Scientist: The target is peroxisomal membrane associated protein 20 from leotiomyceta: MTLRRKMLTMIPISRPTYFAARRILSAHETSFRERFHKSSATMVKVGDTIPNVELFEGAPDKKVDIGKELSSGKGLIVTIPAAYSPHCTASHIPGYIANPKLKDAGKVFVVSINDPFVMKAWSEQLDPEYKSGIRYLGDVHGELIKALDLEFDSKAIFGVNRSKRAAIRVQDGKVESFEVEPDNVGVSVTAAEKILA

The starting antibody Fv, numbered sequentially along each chain, is: VH: QVHLVQSGAEVKEPGSSVTVSCKASGGSFSILQTSWVRQAPGQGLEWMGGIIPSSGAATSAQRFQGRVTFTADESTTTVYMDLSSLRSDDTAVYYCAREKLVPMKRLPLGYLFTIGSWGQGTLVTVSS VL: EIVMTQSPATLSLSSGERATLSCRASRSVLTLLAWYQQKPGQAPRLLIYDASTLETGFSARFAGSGSGTEFTLTISSLQSEDSAIYYCQQNLYSPSYTFGQGTKVEIK

Predicted starting complex, target first:
């Protein structure tokens, strides 16, 4: 029999319990907590404080506490699966760089589970002289990504786990809203035109 | 060199379903998206959706949501499109097309996806 | 949703003339625009990607230009084999890639 691969939601639900456990529109209904139990005890939800996690900016000795940076005022965290990957490089982040409403987003950080050398090489080419004002940070140990429950199994492509593609709006250190790509890697709900609208 | 061969033409009645197959040879199958694009007689190209075989991640254009399903079989390097609840305005040639990675001019080591290779097309006629 | 609008709908020219086809996006698509050529009874063929990069197997008579919202395909010296419908397509925003409605180029 020919095995066809179907679209796989994260829920490997047996049919009887599909129950209700509709996770649906959960992209806009962050209070929808159908998950039974998770190994990660922390989940991002509206009103949560951005954790104090040190990330790396361009070099191993250049550390940035993202919770401190976002403790006051408006901000945006854009998480991506990998520097140099095609969607990140061709469309997703260039869309933010080119969007005239970027200036209204406050402090904008692009975060990836990459070492700071890869992040620097990639970001300098994408955003010469960093004219957009975006700051590019490596979450070398995956600490922020795990704290936000944004890690996914990407070993087949990247050899290690990576971040889901997401955008998190922040006000005075607290999560104001967020979007996570339903397929982890595509560019739809996190596109600049939607996030900066 | 990538080659996409589609299943043959079909004549269907309103309300029925159709499955169109697209067998790929050459190039990478698992990690590249296969898109489906249709063209009604005398009309332009309409993107319907696509699937990445390795993950099973599939998307569809909004107007087809609920009626179209994309699946992939890695063992036969074949992608399938299932379209249900057929109507006469679904009469069209259905193309599969595989994306490819091409280099960006302005970024060394940068790549982008574009639709590269197309199947020969499958005419689906829905009788009225 | 991004709308791609092509003009003119039909371009009738003599052999050897210069053809200019326009494609306008309702929002910026950066340079993520492709052109396809489709001859009668055939599948479309990728002609230009990334706004201006010519696919292998096409004559240098074809040139693409533009960025943002305005794009142009030029055929510098129209040949009989260039009679076809030409489509532009944006591929900035997955999953919803969209095509223009097409420009028919014909030799009179």
């Amino acid at each position: 029999m020919t095995l066809r691969r179907k679209m796989l939601t994260m829920i490997p639900i047996s049919r009887p319990t599909y129950f209700a456990a509709r996770r649906i529109l959960s992209a806009h209904e962050t209070s929808f907590r159908e998950r039974f139990h998770k190994s990660s005890a922390t989940m991002v939800k509206v009103g949560d404080t951005i954790p104090n996690v040190e990330l790396f900016e361009g070099a191993p000795d250049k550390k940035v506490d993202i919770g401190k940076e976002l403790s006051s005022g408006k901000g945006l965290i854009v998480t991506i699966p990998a520097a140099y990957s095609p969607h990140c490089t061709a469309s997703h982040i260039p869309g933010y760089i080119a969007n005239p409403k970027l200036k209204d987003a406050g402090k904008v950080f692009v975060v990836s589970i990459n070492d700071p050398f890869v992040m620097k090489a990639w970001s300098e080419q994408l955003d010469p002289e960093y004219k957009s004002g975006i700051r590019y940070l490596g979450d070398v140990h995956g600490e922020l990504i795990k704290a936000l429950d944004l890690e996914f199994d990407s070993k087949a492509i990247f050899g290690v786990n990576r971040s889901k593609r997401a955008a998190i709006r922040v006000q005075d250190g607290k999560v104001e809203s967020f979007e996570v790509e339903p397929d982890n890697v595509g560019v739809s709900v996190t596109a600049a035109e939607k996030i900066l609208a | 060199q990538v080659h996409l061969v589609q299943s043959g033409a079909e004549v269907k009645e309103p309300g029925s379903s159709v499955t169109v197959s697209c067998k790929a040879s050459g190039g990478s199958f698992s990690i590249l998206q296969t898109s489906w694009v249709r063209q009604a007689p005398g009309q332009g190209l309409e993107w319907m959706g696509g699937i990445i075989p390795s993950s099973g991640a599939a998307t569809s254009a909004q107007r087809f949501q609920g009626r179209v399903t994309f699946t992939a079989d890695e063992s036969t390097t074949t992608v399938y499109m299932d379209l249900s609840s057929l109507r006469s305005d679904d009469t069209a040639v259905y193309y599969c097309a595989r994306e490819k990675l091409v280099p960006m001019k302005r970024l060394p080591l940068g790549y982008l996806f574009t639709i590269g290779s197309w199947g020969q097309g499958t005419l689906v006629t829905v009788s009225s | 949703e991004i709308v791609m609008t092509q003009s003119p709908a039909t371009l009738s020219l003599s052999s050897g003339e210069r053809a200019t086809l326009s494609c306008r996006a309702s929002r910026s698509v950066l340079t993520l625009l492709a052109w396809y050529q489709q001859k009668p009874g055939q599948a479309p063929r990728l002609l230009i990607y990334d706004a201006s990069t010519l696919e292998t197997g096409f004559s240098a008579r074809f040139a693409g230009s533009g960025s943002g919202t305005e794009f142009t395909l030029t055929i510098s010296s129209l040949q009989s084999e260039d009679s076809a419908i030409y489509y532009c397509q944006q591929n900035l925003y997955s999953p919803s890639y969209t095509f223009g409605q097409g420009t028919k180029v014909e030799i009179k």

Colleague: However plausible they seem, all structures and binding effects here are computed, not measured.

Scientist: What does VH I51F do in the first trial?

Colleague: Predicted binding stays about the same. Neither isoleucine nor phenylalanine at this CDR-H2 position keeps a steady hold on the target. The pose shifts, but we keep the starting sequence as the working design.

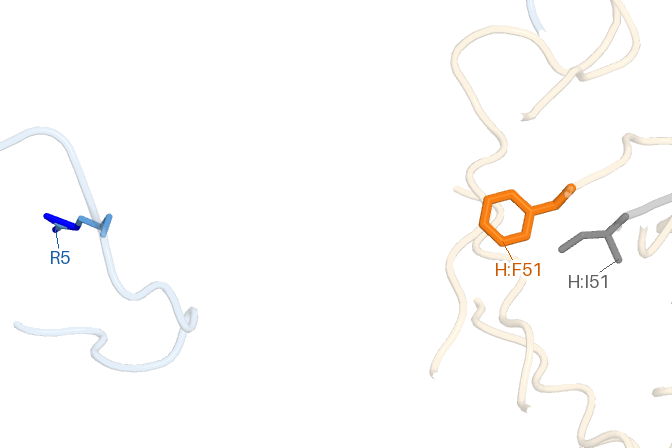
VH I51F with target Arg5, showing the old side chain in gray, the new one in orange and the target in blue. The close-ups each come from a single predicted structure, whose polar contacts are dashed; the discussion ignores those that don't recur across predictions.

Scientist: And VH L101K, in CDR-H3?

Colleague: The modelled interaction gets much weaker. Leu101 rests against target Pro86, whereas with lysine the complex cannot be placed reliably. A charged group probably suits that nonpolar ring poorly.

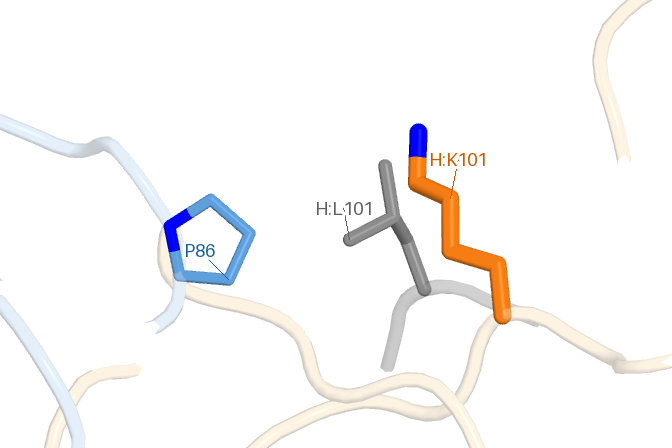
VH L101K with target Pro86.

Scientist: What about VH I52L together with VH F113Y?

Colleague: That pair is predicted to bind better and joins the working design. In CDR-H3, Tyr113 lies against target Pro86 and His87 as phenylalanine did, keeping the ring and adding a hydroxyl. In CDR-H2, Leu52 grazes target Ile157, where isoleucine had no steady contact. VH Ile31 also meets target Ala156, while VL Ser94 loses a hydrogen bond to target Val187. Neither mutation can take the credit alone.

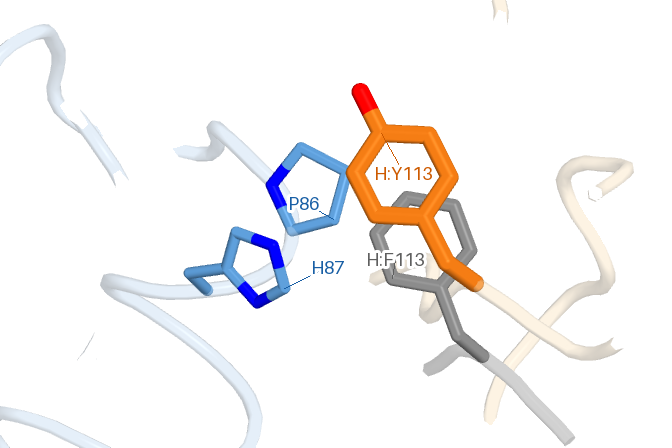
VH F113Y with target Pro86 and His87.

Scientist: How does VL T31R fare, in CDR-L1?

Colleague: The modelled interaction gets stronger, so Arg31 is carried forward. The contacts don't explain why: neither residue steadily touches the target, and some contacts disappear, including VH Ile31 with target Ala156 and the packing of VL Leu92 against target Ser91.

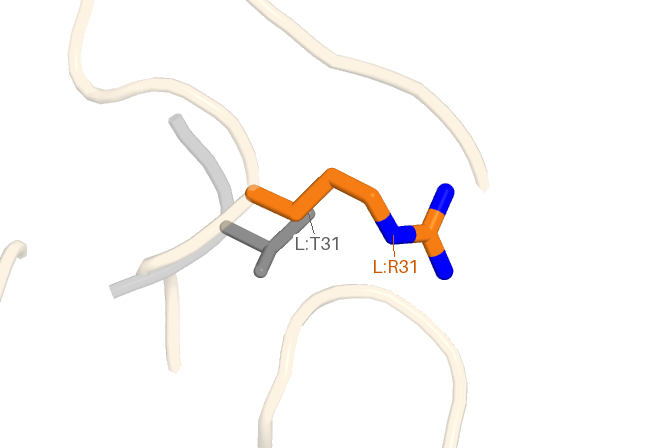
VL T31R, with no target residue near enough to draw.

Scientist: Suppose we combine VH A57Q and VH Y113R?

Colleague: This version is predicted to bind worse. Gln57 in CDR-H2 settles against target Asp183, which alanine only brushed, and Arg113 still reaches target Pro86 and His87. The pose shifts, and VL Tyr93 leaves target Ser91 and Val187. A flexible, charged side chain may cover proline and histidine less well than a ring, though either mutation could be responsible.

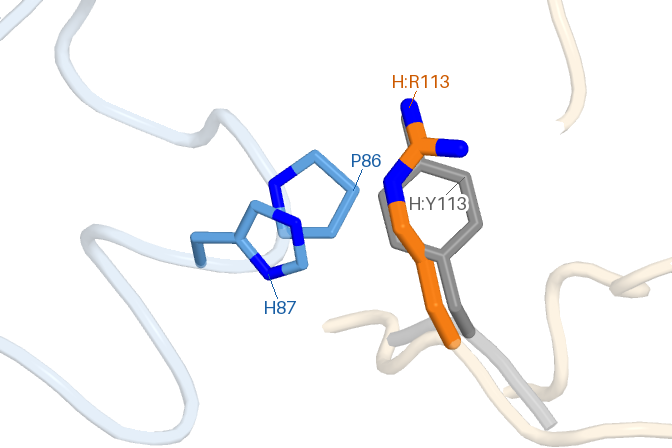
VH Y113R with target Pro86 and His87.

Scientist: What comes of VH P108G with VL R27Y?

Colleague: The modelled interaction weakens. Pro108 in CDR-H3 lightly touches target Tyr84 and Gln125, and glycine gives that up. The pose moves, with VH Leu107 and Leu109 losing their packing too, perhaps because proline was stiffening the loop. In CDR-L1, Tyr27 only skims target Glu193 and Lys194, and lacks the positive charge Arg27 offered near that glutamate. The two effects can't be separated.

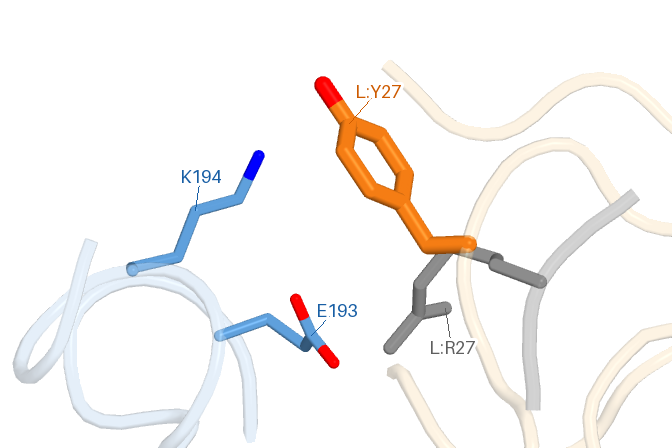
VL R27Y with target Glu193 and Lys194.

Scientist: And VL L92F, in CDR-L3?

Colleague: It is predicted to bind far better, and Phe92 enters the working design. The backbone hydrogen bond to target Ser91 remains, and the ring now lies against Ser91 and Gly95. Glycine has no side chain, so it probably leaves a patch of helix that a flat ring covers well. VL Ser94 also regains hydrogen bonding to the backbone of target Val187, although VL Tyr93 gives up some contacts.

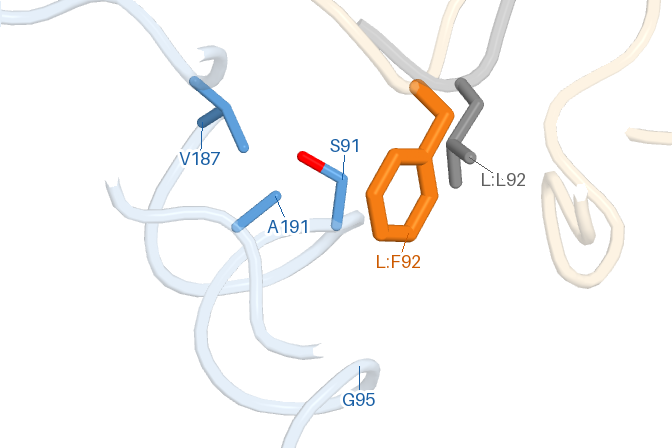
VL L92F with target Ser91, Gly95, Val187 and Ala191.

Scientist: Does VH Y111V change anything?

Colleague: Predicted binding is essentially unchanged. Tyr111 in CDR-H3 only brushes target Pro86 and Ala90, while valine sits more firmly against Pro86. The position seems to accept either shape, and tyrosine stays.

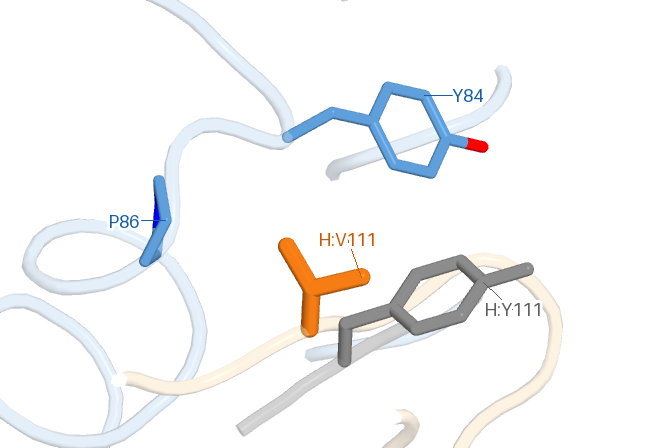
VH Y111V with target Tyr84 and Pro86.

Scientist: What happens with VL L30P?

Colleague: The design is predicted to bind worse. Leu30 in CDR-L1 leans on target Pro94, but proline makes no steady contact. The pose shifts and VL Phe92 comes off target Gly95, suggesting that leucine helps seat the neighbouring ring.

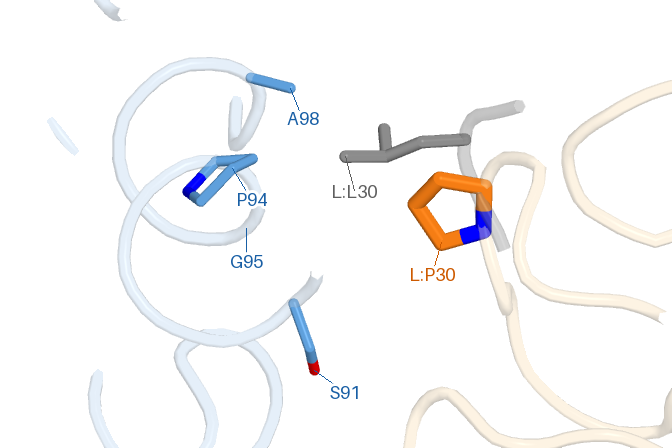
VL L30P with target Ser91, Pro94, Gly95 and Ala98.

Scientist: And VL L30E, at the same position?

Colleague: Here too the modelled interaction gets weaker. Glutamate keeps the contact with target Pro94 and adds a hydrogen bond to the backbone of target Gly95, yet VL Phe92 again loses Gly95. Both replacements disturb that packing, and new hydrogen bonds apparently don't compensate.

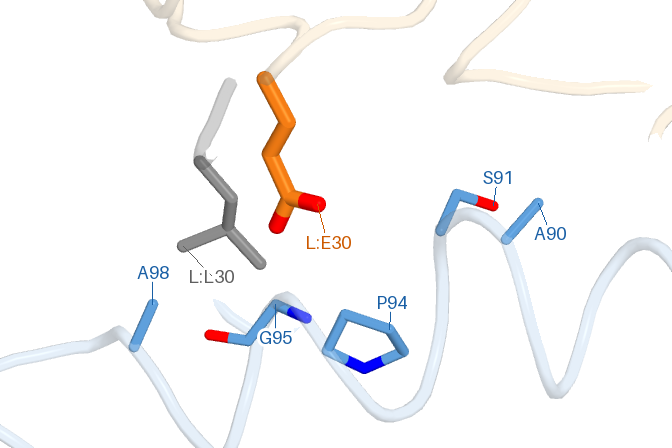
VL L30E with target Ala90, Ser91, Pro94, Gly95 and Ala98.

Scientist: How about VL F92W plus VL S94G?

Colleague: Together they are predicted to bind far worse. Trp92 keeps phenylalanine's contacts with target Ser91 and Gly95. Gly94 keeps the backbone-to-backbone hydrogen bond with target Val187 but loses the one from serine's hydroxyl. An earlier improvement survived losing that bond, so tryptophan's bulk or glycine's flexibility in CDR-L3 may also matter. This trial can't tell us which.

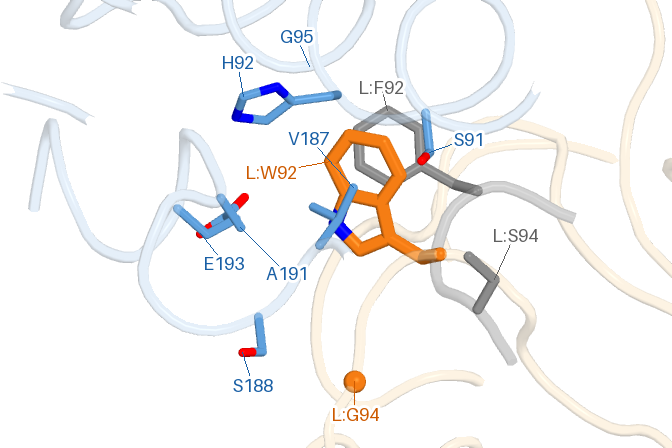
VL F92W and S94G with target residues including Ser91, Gly95 and Val187.

Scientist: What if VH R106N accompanies VL F92L?

Colleague: The modelled interaction becomes much weaker. Asn106 in CDR-H3 loses arginine's faint touch on target Ala90. Leu92 still meets target Ser91 but no longer covers Gly95. That fits the earlier single mutation favoring phenylalanine, though Asn106 may add to the loss.

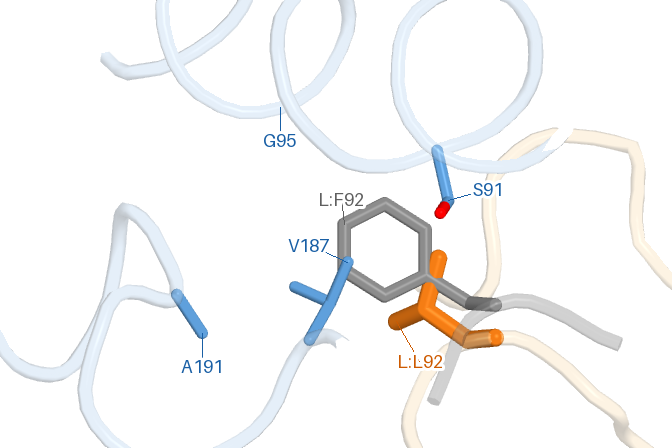
VL F92L with target Ser91, Gly95, Val187 and Ala191.

Scientist: And VH L107Y with VL Y93R?

Colleague: That combination is predicted to bind far worse. Tyr107 in CDR-H3 extends leucine's contact with target Gln125 to Thr89 and Leu126. Arg93 in CDR-L3 keeps tyrosine's contact with target Ala191 and adds a salt bridge to Glu193. But the pose shifts, and VL Phe92 loses both its hydrogen bond to target Ser91 and its packing against Gly95. The new contacts may come at the cost of more valuable ones.

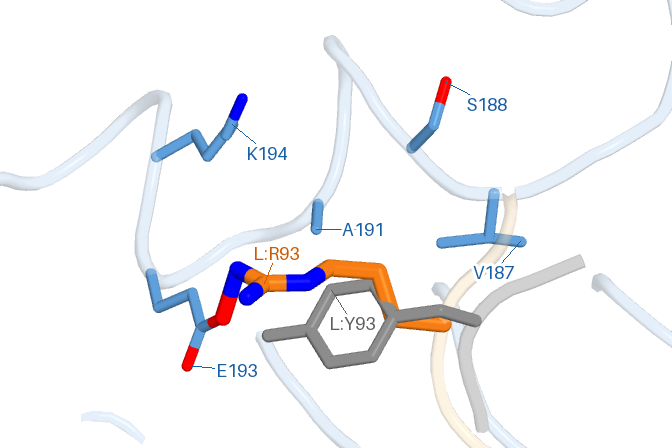
VL Y93R with target residues including Ala191 and Glu193.

Scientist: What does VL F92R do by itself?

Colleague: It weakens the modelled interaction. Arginine retains the backbone hydrogen bond to target Ser91 and forms a salt bridge with Glu193, but abandons the ring's packing against Ser91 and Gly95. VL Arg27 also loses its packing against that glutamate. An exposed charge pair is probably worth less here than covering the helix.

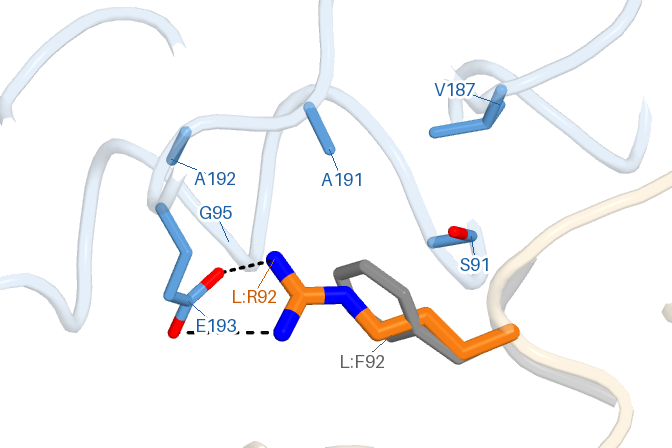
VL F92R with target residues including Ser91, Gly95 and Glu193.

Scientist: How do VH L101F and VL Y93D fare together?

Colleague: Predicted binding is far worse. Phe101 touches target Pro86 as leucine did. Asp93 loses tyrosine's contact with target Ala191 and only grazes Val187 and Ser188, while VL Phe92 slips off target Gly95. A negative charge near target Glu193 may be unwelcome, but Phe101 could share the blame.

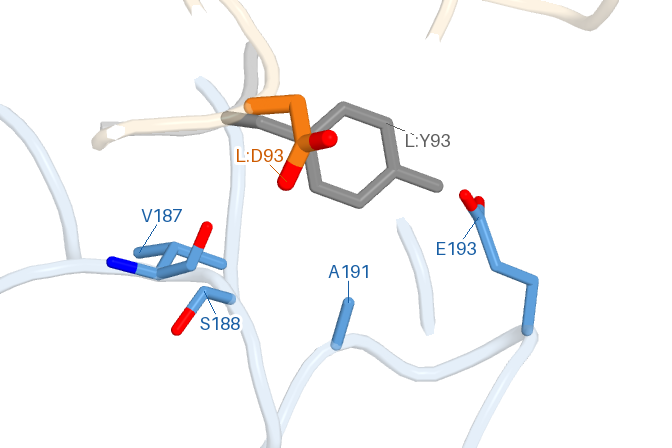
VL Y93D with target Val187, Ser188, Ala191 and Glu193.

Scientist: And VH L109I with VL S28M?

Colleague: The modelled interaction is about as strong as before, so neither mutation is kept. Ile109 in CDR-H3 preserves leucine's packing against target Tyr84 and gains a backbone hydrogen bond to Gln125, while VH Pro108 loses its own. In CDR-L1, Met28 bonds through its backbone to target Glu193, which serine only brushed. These look like exchanges with little net benefit.

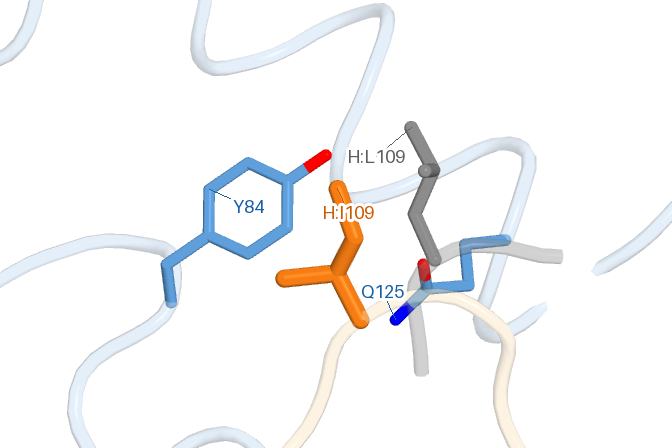
VH L109I with target Tyr84 and Gln125.

Scientist: Which design comes out best overall?

Colleague: The one carrying VH I52L, VH F113Y, VL T31R and VL L92F. It is predicted to bind far better than the start, with a confidently modelled interface: VH: QVHLVQSGAEVKEPGSSVTVSCKASGGSFSILQTSWVRQAPGQGLEWMGGILPSSGAATSAQRFQGRVTFTADESTTTVYMDLSSLRSDDTAVYYCAREKLVPMKRLPLGYLYTIGSWGQGTLVTVSS VL: EIVMTQSPATLSLSSGERATLSCRASRSVLRLLAWYQQKPGQAPRLLIYDASTLETGFSARFAGSGSGTEFTLTISSLQSEDSAIYYCQQNFYSPSYTFGQGTKVEIK

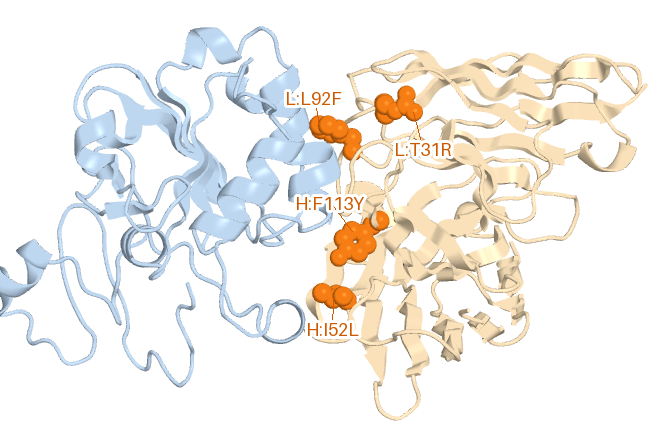
The final complex, with the target in pale blue, the binder in pale orange and the side chains that differ from the start as orange spheres.

Scientist: So what does this target want from a binder?

Colleague: The predictions favor nonpolar cover along its surface from Pro86 to Gly95. The clearest preference is phenylalanine at VL 92, over target Ser91 and Gly95, with leucine at VL 30 against target Pro94. On the VH side, they favor uncharged Leu101 against target Pro86 and, less certainly, an aromatic ring at 113 beside target Pro86 and His87. VL Arg31 is favored too, for reasons the contacts don't reveal.

Around that core, VH Met104 and VL Leu32 meet target Ala90, and VH Leu107, Pro108 and Leu109 hold target Gln125 and Tyr84. VL Tyr93 covers target Ala191, and VL Ser94 bonds to the backbone of target Val187. These seem worth preserving, though none is tested alone.

The predictions argue against charged replacements at VH 101, VL 30 and VL 92, and against proline at VL 30. They also warn against gaining a salt bridge or hydrogen bond at the price of pulling the VL Phe92 ring off the target's helix.